The target was a bacterial type II toxin-antitoxin system VapC family toxin.

Target sequence: MKLLLDTHVLLWAHAAPERLSAEATDAIEDPYNDLYVSSISVAEIEIKRKLGKLRLSHSCHTLTVRLGAQWLDLTAGHAMGLRALPRLHADPFDRLLIAQALAEDLTLVTGDRKVLAYPVSTIVA

Starting minibinder sequence: GDDSDDDDKEFAYIVKSIDIKAIMEVAAEDAGISSKSLEKVIKFLDSLDPENALIFFYYFMEFLEEKEDNDDDDDDDDDDVDEFLKYFKKNQ

The two are predicted to dock like this:
């Protein structure tokens, strides 16, 4: 499977892996699965660090490398998918992740069950 | 290491990995923002260094979400955008 980790899952995998569901843990730890982190999730983390709203001991790049994940660029093509998504989720960055997952045929790993209302392959963390 | 130097490199990389301008254009058009207001926003974005451009992107996307939640018949989107730009500059 090709897994797109949302922002909270990336942070939990590093700092609080016991918060992950058994399904999410098994999927993330499976060596045959490809792990991805969106540049929008990295941006969200680094902005929050800069604003003093989040404290991390390591950069987002370091966390991504330790997890064995790759960054995915966020393109205009992914953004075009926003037009097809209803506003069931208030956070525009989560909607961008859903659009990217649909466009790239990725399974979104997320702790937010509101994502289940969207036509995206999902593993609940 | 100096974390501020690492942060600068990280922001520069992030800005290259996200088509911020195209995303803002699509999202703003979807939210009903006029071409005139969008031109102002993009001109301001173009004046920013990478870190501030990314912070501006973050807050502009939040602004678009809040505007759509307050979906009334107010045709003064230009005034809302002008207020957003004023607020962002004040809080930088």
């Amino acid at each position: 499977m090709k897994l797109l980790l949302d922002t909270h899952v990336l942070l939990w995998a590093h700092a609080a892996p016991e918060r992950l569901s058994a399904e999410a843990t098994d999927a993330i730890e499976d060596p045959y699965n490809d792990l991805y982190v969106s540049s929008i999730s990295v941006a969200e983390i680094e902005i929050k660090r800069k604003l003093g709203k989040l404290r991390l001991s390591h950069s987002c790049h370091t966390l991504t490398v330790r997890l064995g994940a790759q960054w995915l660029d966020l393109t205009a093509g992914h953004a075009m998918g926003l037009r097809a998504l209803p506003r069931l989720h208030a956070d525009p960055f989560d909607r961008l992740l859903i659009a990217q997952a649909l466009a790239e045929d990725l399974t979104l790993v997320t702790g937010d069950r509101k994502v289940l209302a969207y036509p995206v392959s999902t593993i609940v963390a | 290491g100096d974390d501020s130097d690492d942060d600068d490199k990280e922001f520069a990389y992030i800005v290259k990995s996200i088509d911020i301008k195209a995303i803002m254009e699509v999202a703003a058009e979807d939210a009903g923002i006029s071409s005139k207001s969008l031109e102002k926003v993009i001109k301001f974005l173009d004046s920013l260094d990478p870190e501030n451009a990314l912070i501006f992107f973050y807050y502009f996307m939040e602004f678009l979400e809040e505007k759509e939640d307050n979906d009334d018949d107010d045709d003064d989107d230009d005034d809302d955008v002008d207020e957003f730009l004023k607020y962002f500059k004040k809080n930088q």

All structures and binding effects described here were computed, and none was measured experimentally.

## Mutant 1: positions 14 and 23

The binder substitutions Ile14→Trp and Ile23→Met together gave a large loss of predicted affinity. Ile14, in the binder's first helix, had packed against target Val42, Ala43, Glu46 and Trp71, and Ile23, in its second, against target Leu74, Ala79 and Leu96. The mutant could not be placed reliably on the target, so its contacts were unknown and neither substitution could be singled out.

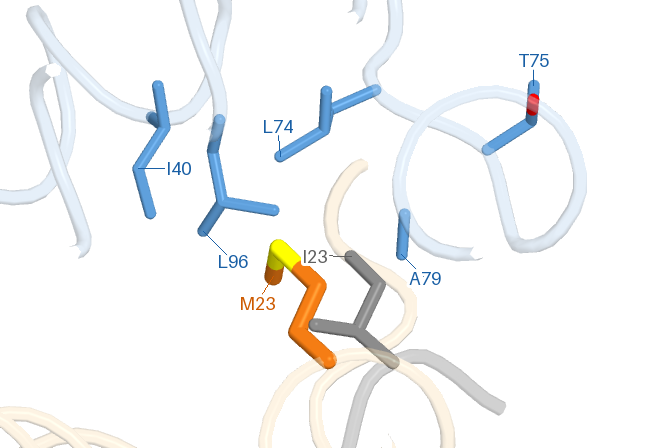
Ile23→Met near target Ile40, Leu74, Ala79 and Leu96, with the old side chain gray, the new one orange and target residues blue. Here and below, any dashes link polar atoms that lie close in one sampled model; the text counts only contacts that most of the models share.

## Mutant 2: positions 51 and 57

When Glu51→Tyr and Phe57→Val were introduced into the fourth helix, the modelled complex was weaker. Tyr51 still lay against target Lys50 but lacked the charge for the glutamate's salt bridge. Phe57 had reached target Ile40 and Phe93, whereas the shorter valine held no lasting contact. Either loss may have mattered.

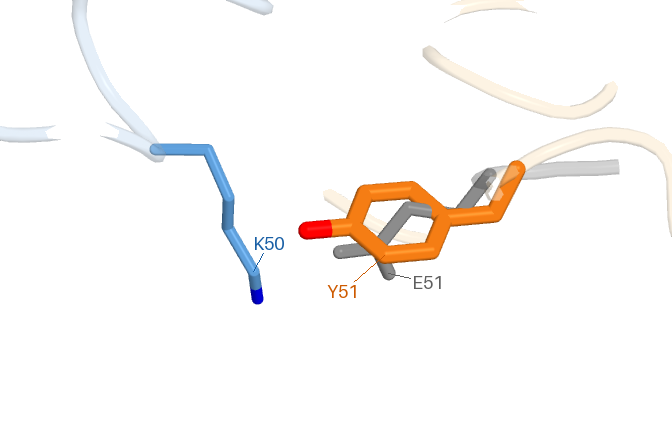
Glu51→Tyr beside target Lys50.

## Mutant 3: position 27

Compared with the starting design, Ala27→Phe was predicted to bind better. The alanine, in the second helix, had made no consistent contact, but the phenyl ring reached target Leu82, Pro92 and Leu96. It probably helped by covering a hydrophobic patch beyond the reach of a methyl group. This mutant became the best design so far.

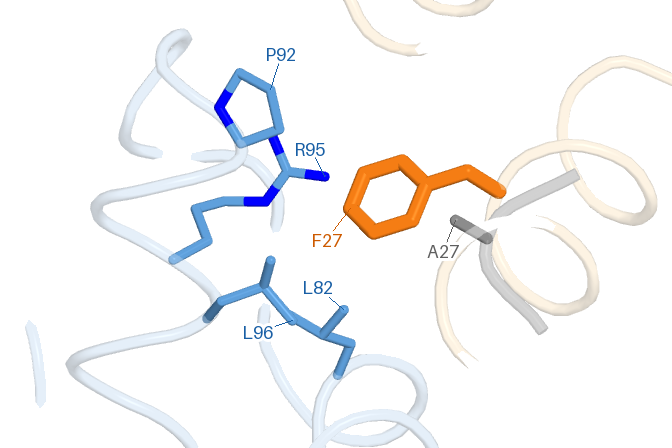
Ala27→Phe among target Leu82, Pro92, Arg95 and Leu96.

## Mutant 4: position 14

Ile14→Phe brought a large drop in predicted affinity. The ring kept contact with target Val42, Glu46 and Trp71 but lost Ala43, and binder Val26 came away from target Met80. Since this substitution was made alone, it suggested that the site fitted a compact, branched side chain better than an aromatic ring, as the earlier tryptophan had hinted.

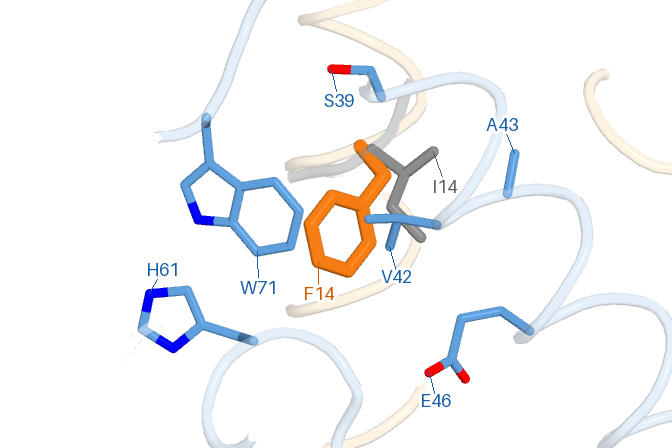
Ile14→Phe near target Val42, Ala43, Glu46 and Trp71.

## Mutant 5: position 54

With Leu54→Ile in the fourth helix, the modelled complex was about as tight as before. Both isomers rested on target Ile47, which apparently accepted either branching pattern. Leu54 was retained.

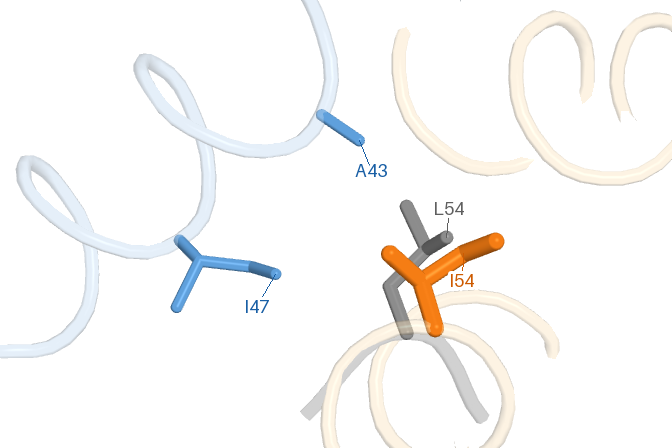
Leu54→Ile beside target Ala43 and Ile47.

## Mutant 6: positions 19 and 55

Against the best design so far, Asp19→Ile with Ile55→Glu was predicted to be far worse. Asp19, in the loop after the first helix, had made a backbone hydrogen bond with target Leu74 and touched Thr75 and Ala76. Binder Ile55 had only grazed target Ile47 and Lys50. No dependable binding arrangement emerged. Aspartate often stabilizes the start of a helix, so the loop may have suffered, although the new charge at position 55 could also have contributed.

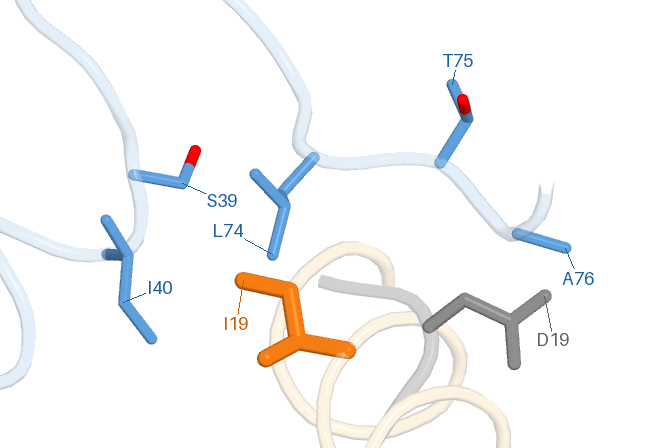
Asp19→Ile near target Leu74, Thr75 and Ala76, with the mutant laid onto the earlier design's pose.

## Mutant 7: positions 14 and 61

Ile14→Tyr with Met61→Phe caused a large predicted loss of affinity. Met61, in the fourth helix, had rested on target Pro92 and Phe93, but the mutant's position on the target was too uncertain to assign new contacts. The result again fitted a lack of room for rings at binder position 14 and revealed little about Phe61.

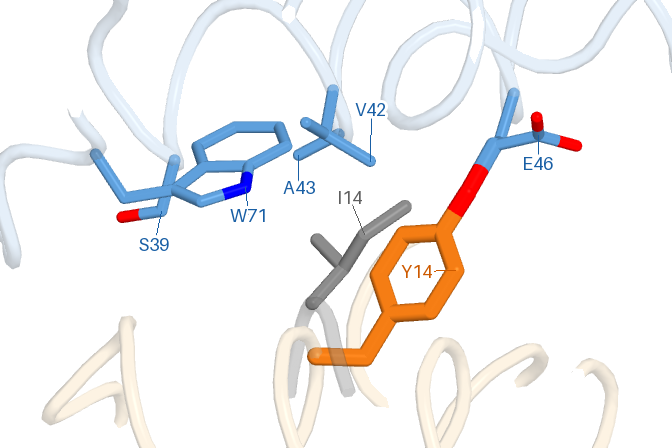
Ile14→Tyr near target Val42, Ala43, Glu46 and Trp71.

## Mutant 8: positions 10 and 27

Introducing Glu10→Ile and Phe27→Trp weakened the modelled complex. In the first helix, Ile10 still touched target Glu46 and removed a pairing of negative charges, which would ordinarily be favorable. Trp27 kept target Leu82 but exchanged Pro92 and Leu96 for Arg95. A poor fit of the larger ring in the hydrophobic patch was the likelier cause, though it was not tested alone.

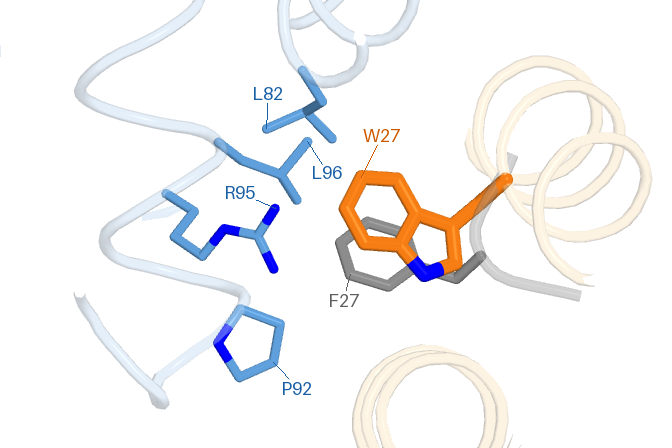
Phe27→Trp among target Leu82, Pro92, Arg95 and Leu96.

## Mutant 9: positions 10 and 30

The mutant with Glu10→Arg and Asp30→Glu was predicted to improve on the best design so far. Arg10 only brushed target Ser59, but it removed the negative charge beside target Glu46. In the second helix, Asp30 had held no stable contact in the preceding design, while the longer Glu30 formed salt bridges with target Arg87 and Arg95. Reduced repulsion and better reach were both plausible contributors, and both substitutions were carried forward.

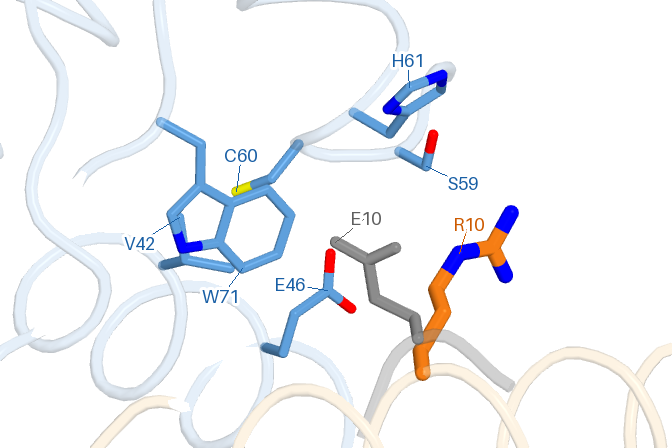
Glu10→Arg near target Glu46, Ser59, His61 and Trp71.

## Mutant 10: positions 14 and 61

Ile14→Val with Met61→Leu left predicted affinity about level. Val14 kept only target Ala43, while Leu61 added target Phe93 to the methionine's contact with Pro92. Binder Arg10 also formed a salt bridge with target Glu46. Position 14 seemed to tolerate shrinking better than enlargement, although these gains may have hidden a cost. Neither substitution was kept.

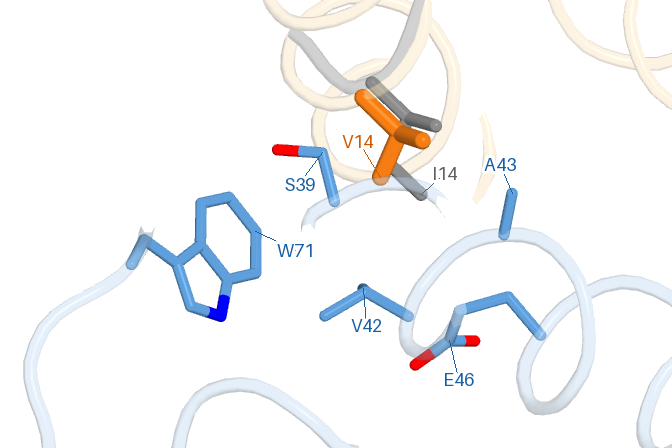
Ile14→Val near target Val42, Ala43, Glu46 and Trp71.

## Mutant 11: positions 19 and 65

When Asp19→Tyr and Glu65→Gln were introduced, the predicted complex was much weaker. Tyr19 lay against target Leu74, Thr75 and Ala76, but the backbone hydrogen bond to Leu74 was gone. In the fourth helix, Glu65 had packed on target Pro92, whereas glutamine only skimmed Ala90, Asp91 and Pro92. Binder Glu30 also lost its salt bridge to target Arg87. As in mutant 6, replacing Asp19 may have disturbed the loop, but a second substitution left this uncertain.

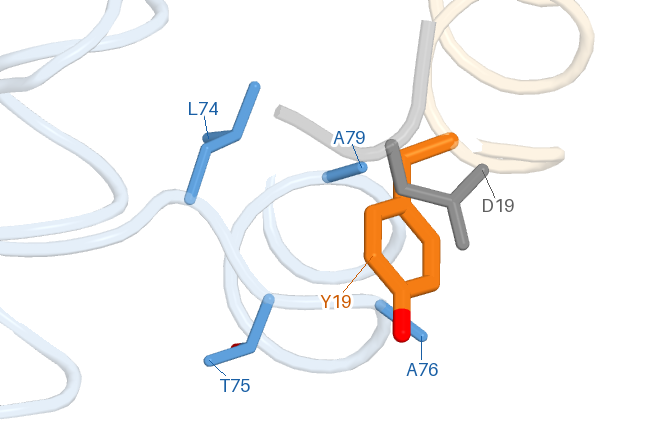
Asp19→Tyr beside target Leu74, Thr75, Ala76 and Ala79.

## Mutant 12: positions 23 and 58

Relative to the best design so far, Ile23→Asn with Tyr58→Leu was predicted to be far worse. Ile23 had contacted target Leu74 and Leu96, and Tyr58, in the fourth helix, had spanned target Ile47, Lys48, Leu51 and Phe93. No trustworthy complex was obtained. Placing a polar amide against leucines and shrinking a broad ring could each have cost hydrophobic packing.

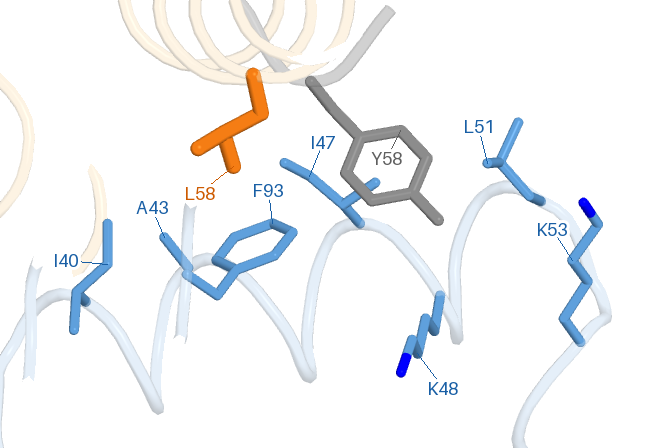
Tyr58→Leu near target Ile47, Lys48, Leu51 and Phe93.

## Mutant 13: positions 10 and 11

Arg10→Tyr with Phe11→Trp produced a gain in predicted affinity. Where arginine had made little contact, Tyr10 packed against target Glu46, Ser59, His61 and Trp71, and hydrogen-bonded to Glu46 and the His61 backbone. Trp11 kept the phenylalanine's contacts with target Glu46 and Lys50 and added Ile47. Tyrosine's ring and hydroxyl appeared to suit this partly polar surface, though the gain belonged to the pair. This mutant became the best design so far.

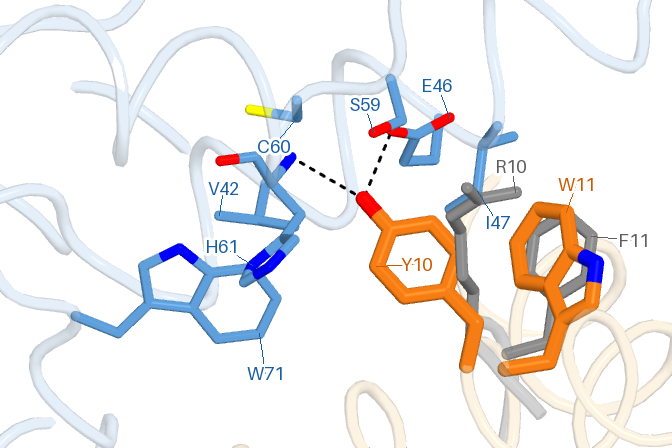
Arg10→Tyr and Phe11→Trp near target Glu46, Ile47, Ser59, His61 and Trp71.

## Mutant 14: positions 51 and 68

With Glu51→Met and Glu68→Tyr, both in the fourth helix, the modelled complex was essentially as tight. The new side chains still touched target Lys50 and Arg87, respectively, but both salt bridges were lost. Binder Asp69 paired with Arg87 instead, perhaps compensating. Neither glutamate appeared essential, which pointed toward Phe57→Val as the costlier substitution in mutant 2. The pair was not adopted.

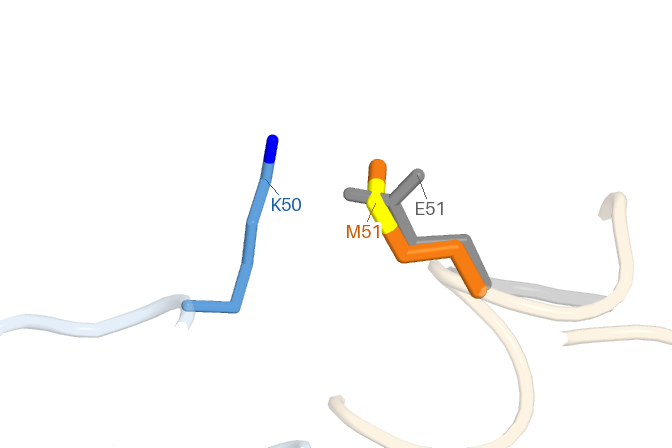
Glu51→Met beside target Lys50.

## Mutant 15: position 13

Tyr13→Gln was predicted to be roughly equivalent to the best design so far. Both side chains lay against target Trp71 from the first helix, so this contact did not seem to require a ring. Tyr13 stayed.

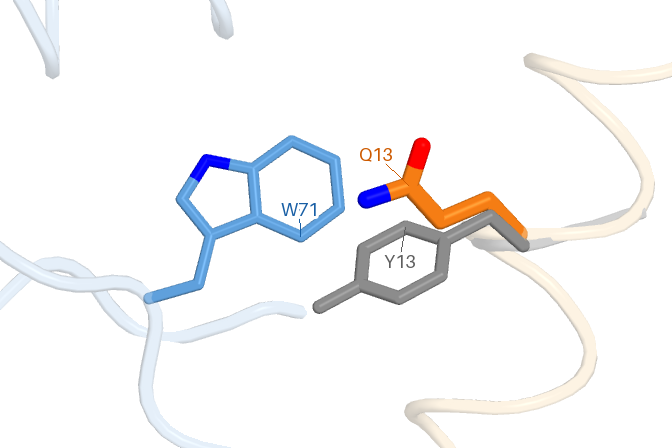
Tyr13→Gln beside target Trp71.

## Mutant 16: positions 13 and 62

Tyr13→Gln combined with Glu62→His made little difference to predicted affinity. Gln13 again touched target Trp71. In the fourth helix, His62 reached target Pro92, where the glutamate had lacked a regular partner. Since Gln13 alone had been neutral, the added contact seemed to offer little, and neither substitution was kept.

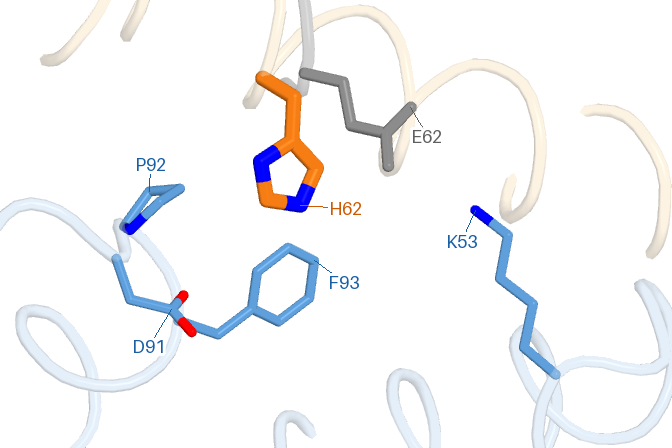
Glu62→His near target Lys53, Asp91, Pro92 and Phe93.

## Mutant 17: positions 10 and 58

When Tyr10→Gln and Tyr58→Leu were introduced, the modelled complex was weaker. Gln10 preserved the hydrogen bond and packing with target Glu46 but lost Ser59, His61 and Trp71. Leu58 kept target Ile47 and Phe93 but no longer reached Lys48 or Leu51. Both replacements covered less surface than tyrosine, a likely reason for the decline. The milder outcome also suggested that Asn23 had contributed in mutant 12.

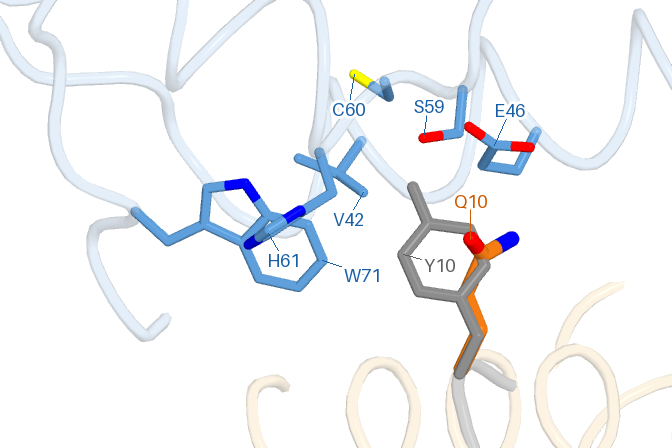
Tyr10→Gln near target Glu46, Ser59, His61 and Trp71.

## Mutant 18: positions 10 and 58

Against the best design so far, Tyr10→Thr with Tyr58→Ile was predicted to be far worse. Thr10 touched only target Glu46 and made neither of the tyrosine's hydrogen bonds. Ile58 retained only target Ile47 and Phe93, and binder Phe57 came away from Phe93. The missing hydrogen bond to Glu46 may explain the steeper fall than in mutant 17, as may the lower helix propensity of these β-branched residues.

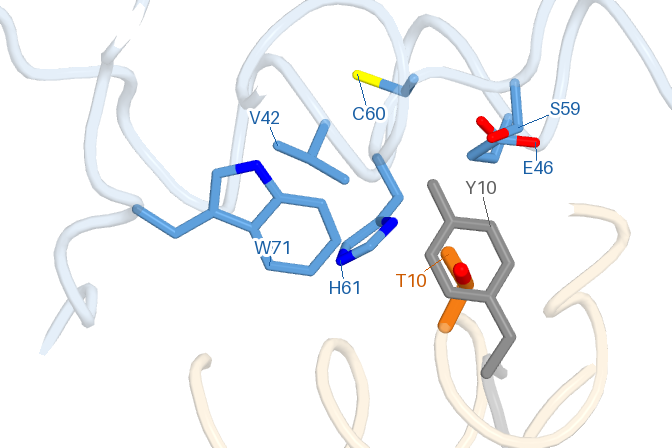
Tyr10→Thr near target Glu46, Ser59, His61 and Trp71.

## The final design and what the predictions favored

Mutant 13 was the best design overall, carrying Glu10→Tyr, Phe11→Trp, Ala27→Phe and Asp30→Glu relative to the start. It was predicted to bind far better than the starting design, with a confidently modelled interface.

Final sequence: GDDSDDDDKYWAYIVKSIDIKAIMEVFAEEAGISSKSLEKVIKFLDSLDPENALIFFYYFMEFLEEKEDNDDDDDDDDDDVDEFLKYFKKNQ

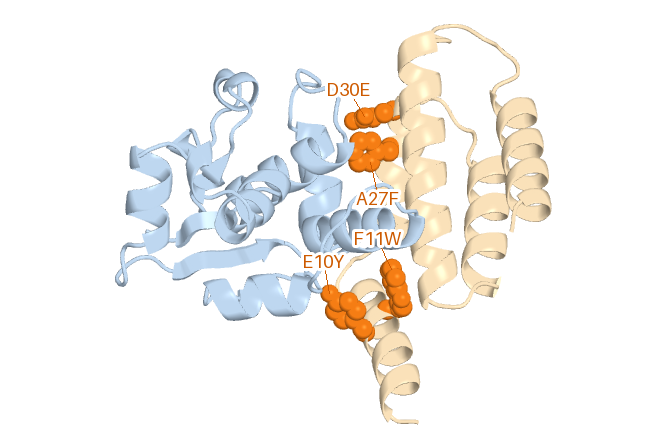
The final complex, with the target pale blue, the binder pale orange and the side chains that differ from the start as orange spheres.

The clearest predicted preferences were at binder positions 27 and 14, each changed alone. Position 27 favored phenylalanine against target Leu82, Pro92 and Leu96, with alanine too short and tryptophan possibly too large. Position 14 favored a compact aliphatic residue against target Val42, Ala43, Glu46 and Trp71: isoleucine fitted, and valine was tolerated in a pair.

Evidence from paired substitutions favored tyrosine at binder position 10, packing and hydrogen-bonding around target Glu46 and His61, with tryptophan beside it at 11. It also favored glutamate at 30, long enough to reach target Arg87 and Arg95. Hydrophobic coverage appeared to depend on binder Ile23 against target Leu74 and Leu96, and on the rings of binder Phe57 and Tyr58 around target Phe93. Binder Asp19 seemed worth keeping for the loop's backbone bond to target Leu74. Positions 13, 51, 54, 61, 62 and 68 were more forgiving in at least one mutant each.

The predictions argued most firmly against aromatic rings at binder position 14. More tentatively, they argued against a negative charge beside target Glu46, replacing binder Asp19 or Ile23, and trading the rings at positions 10, 57 and 58 for small side chains.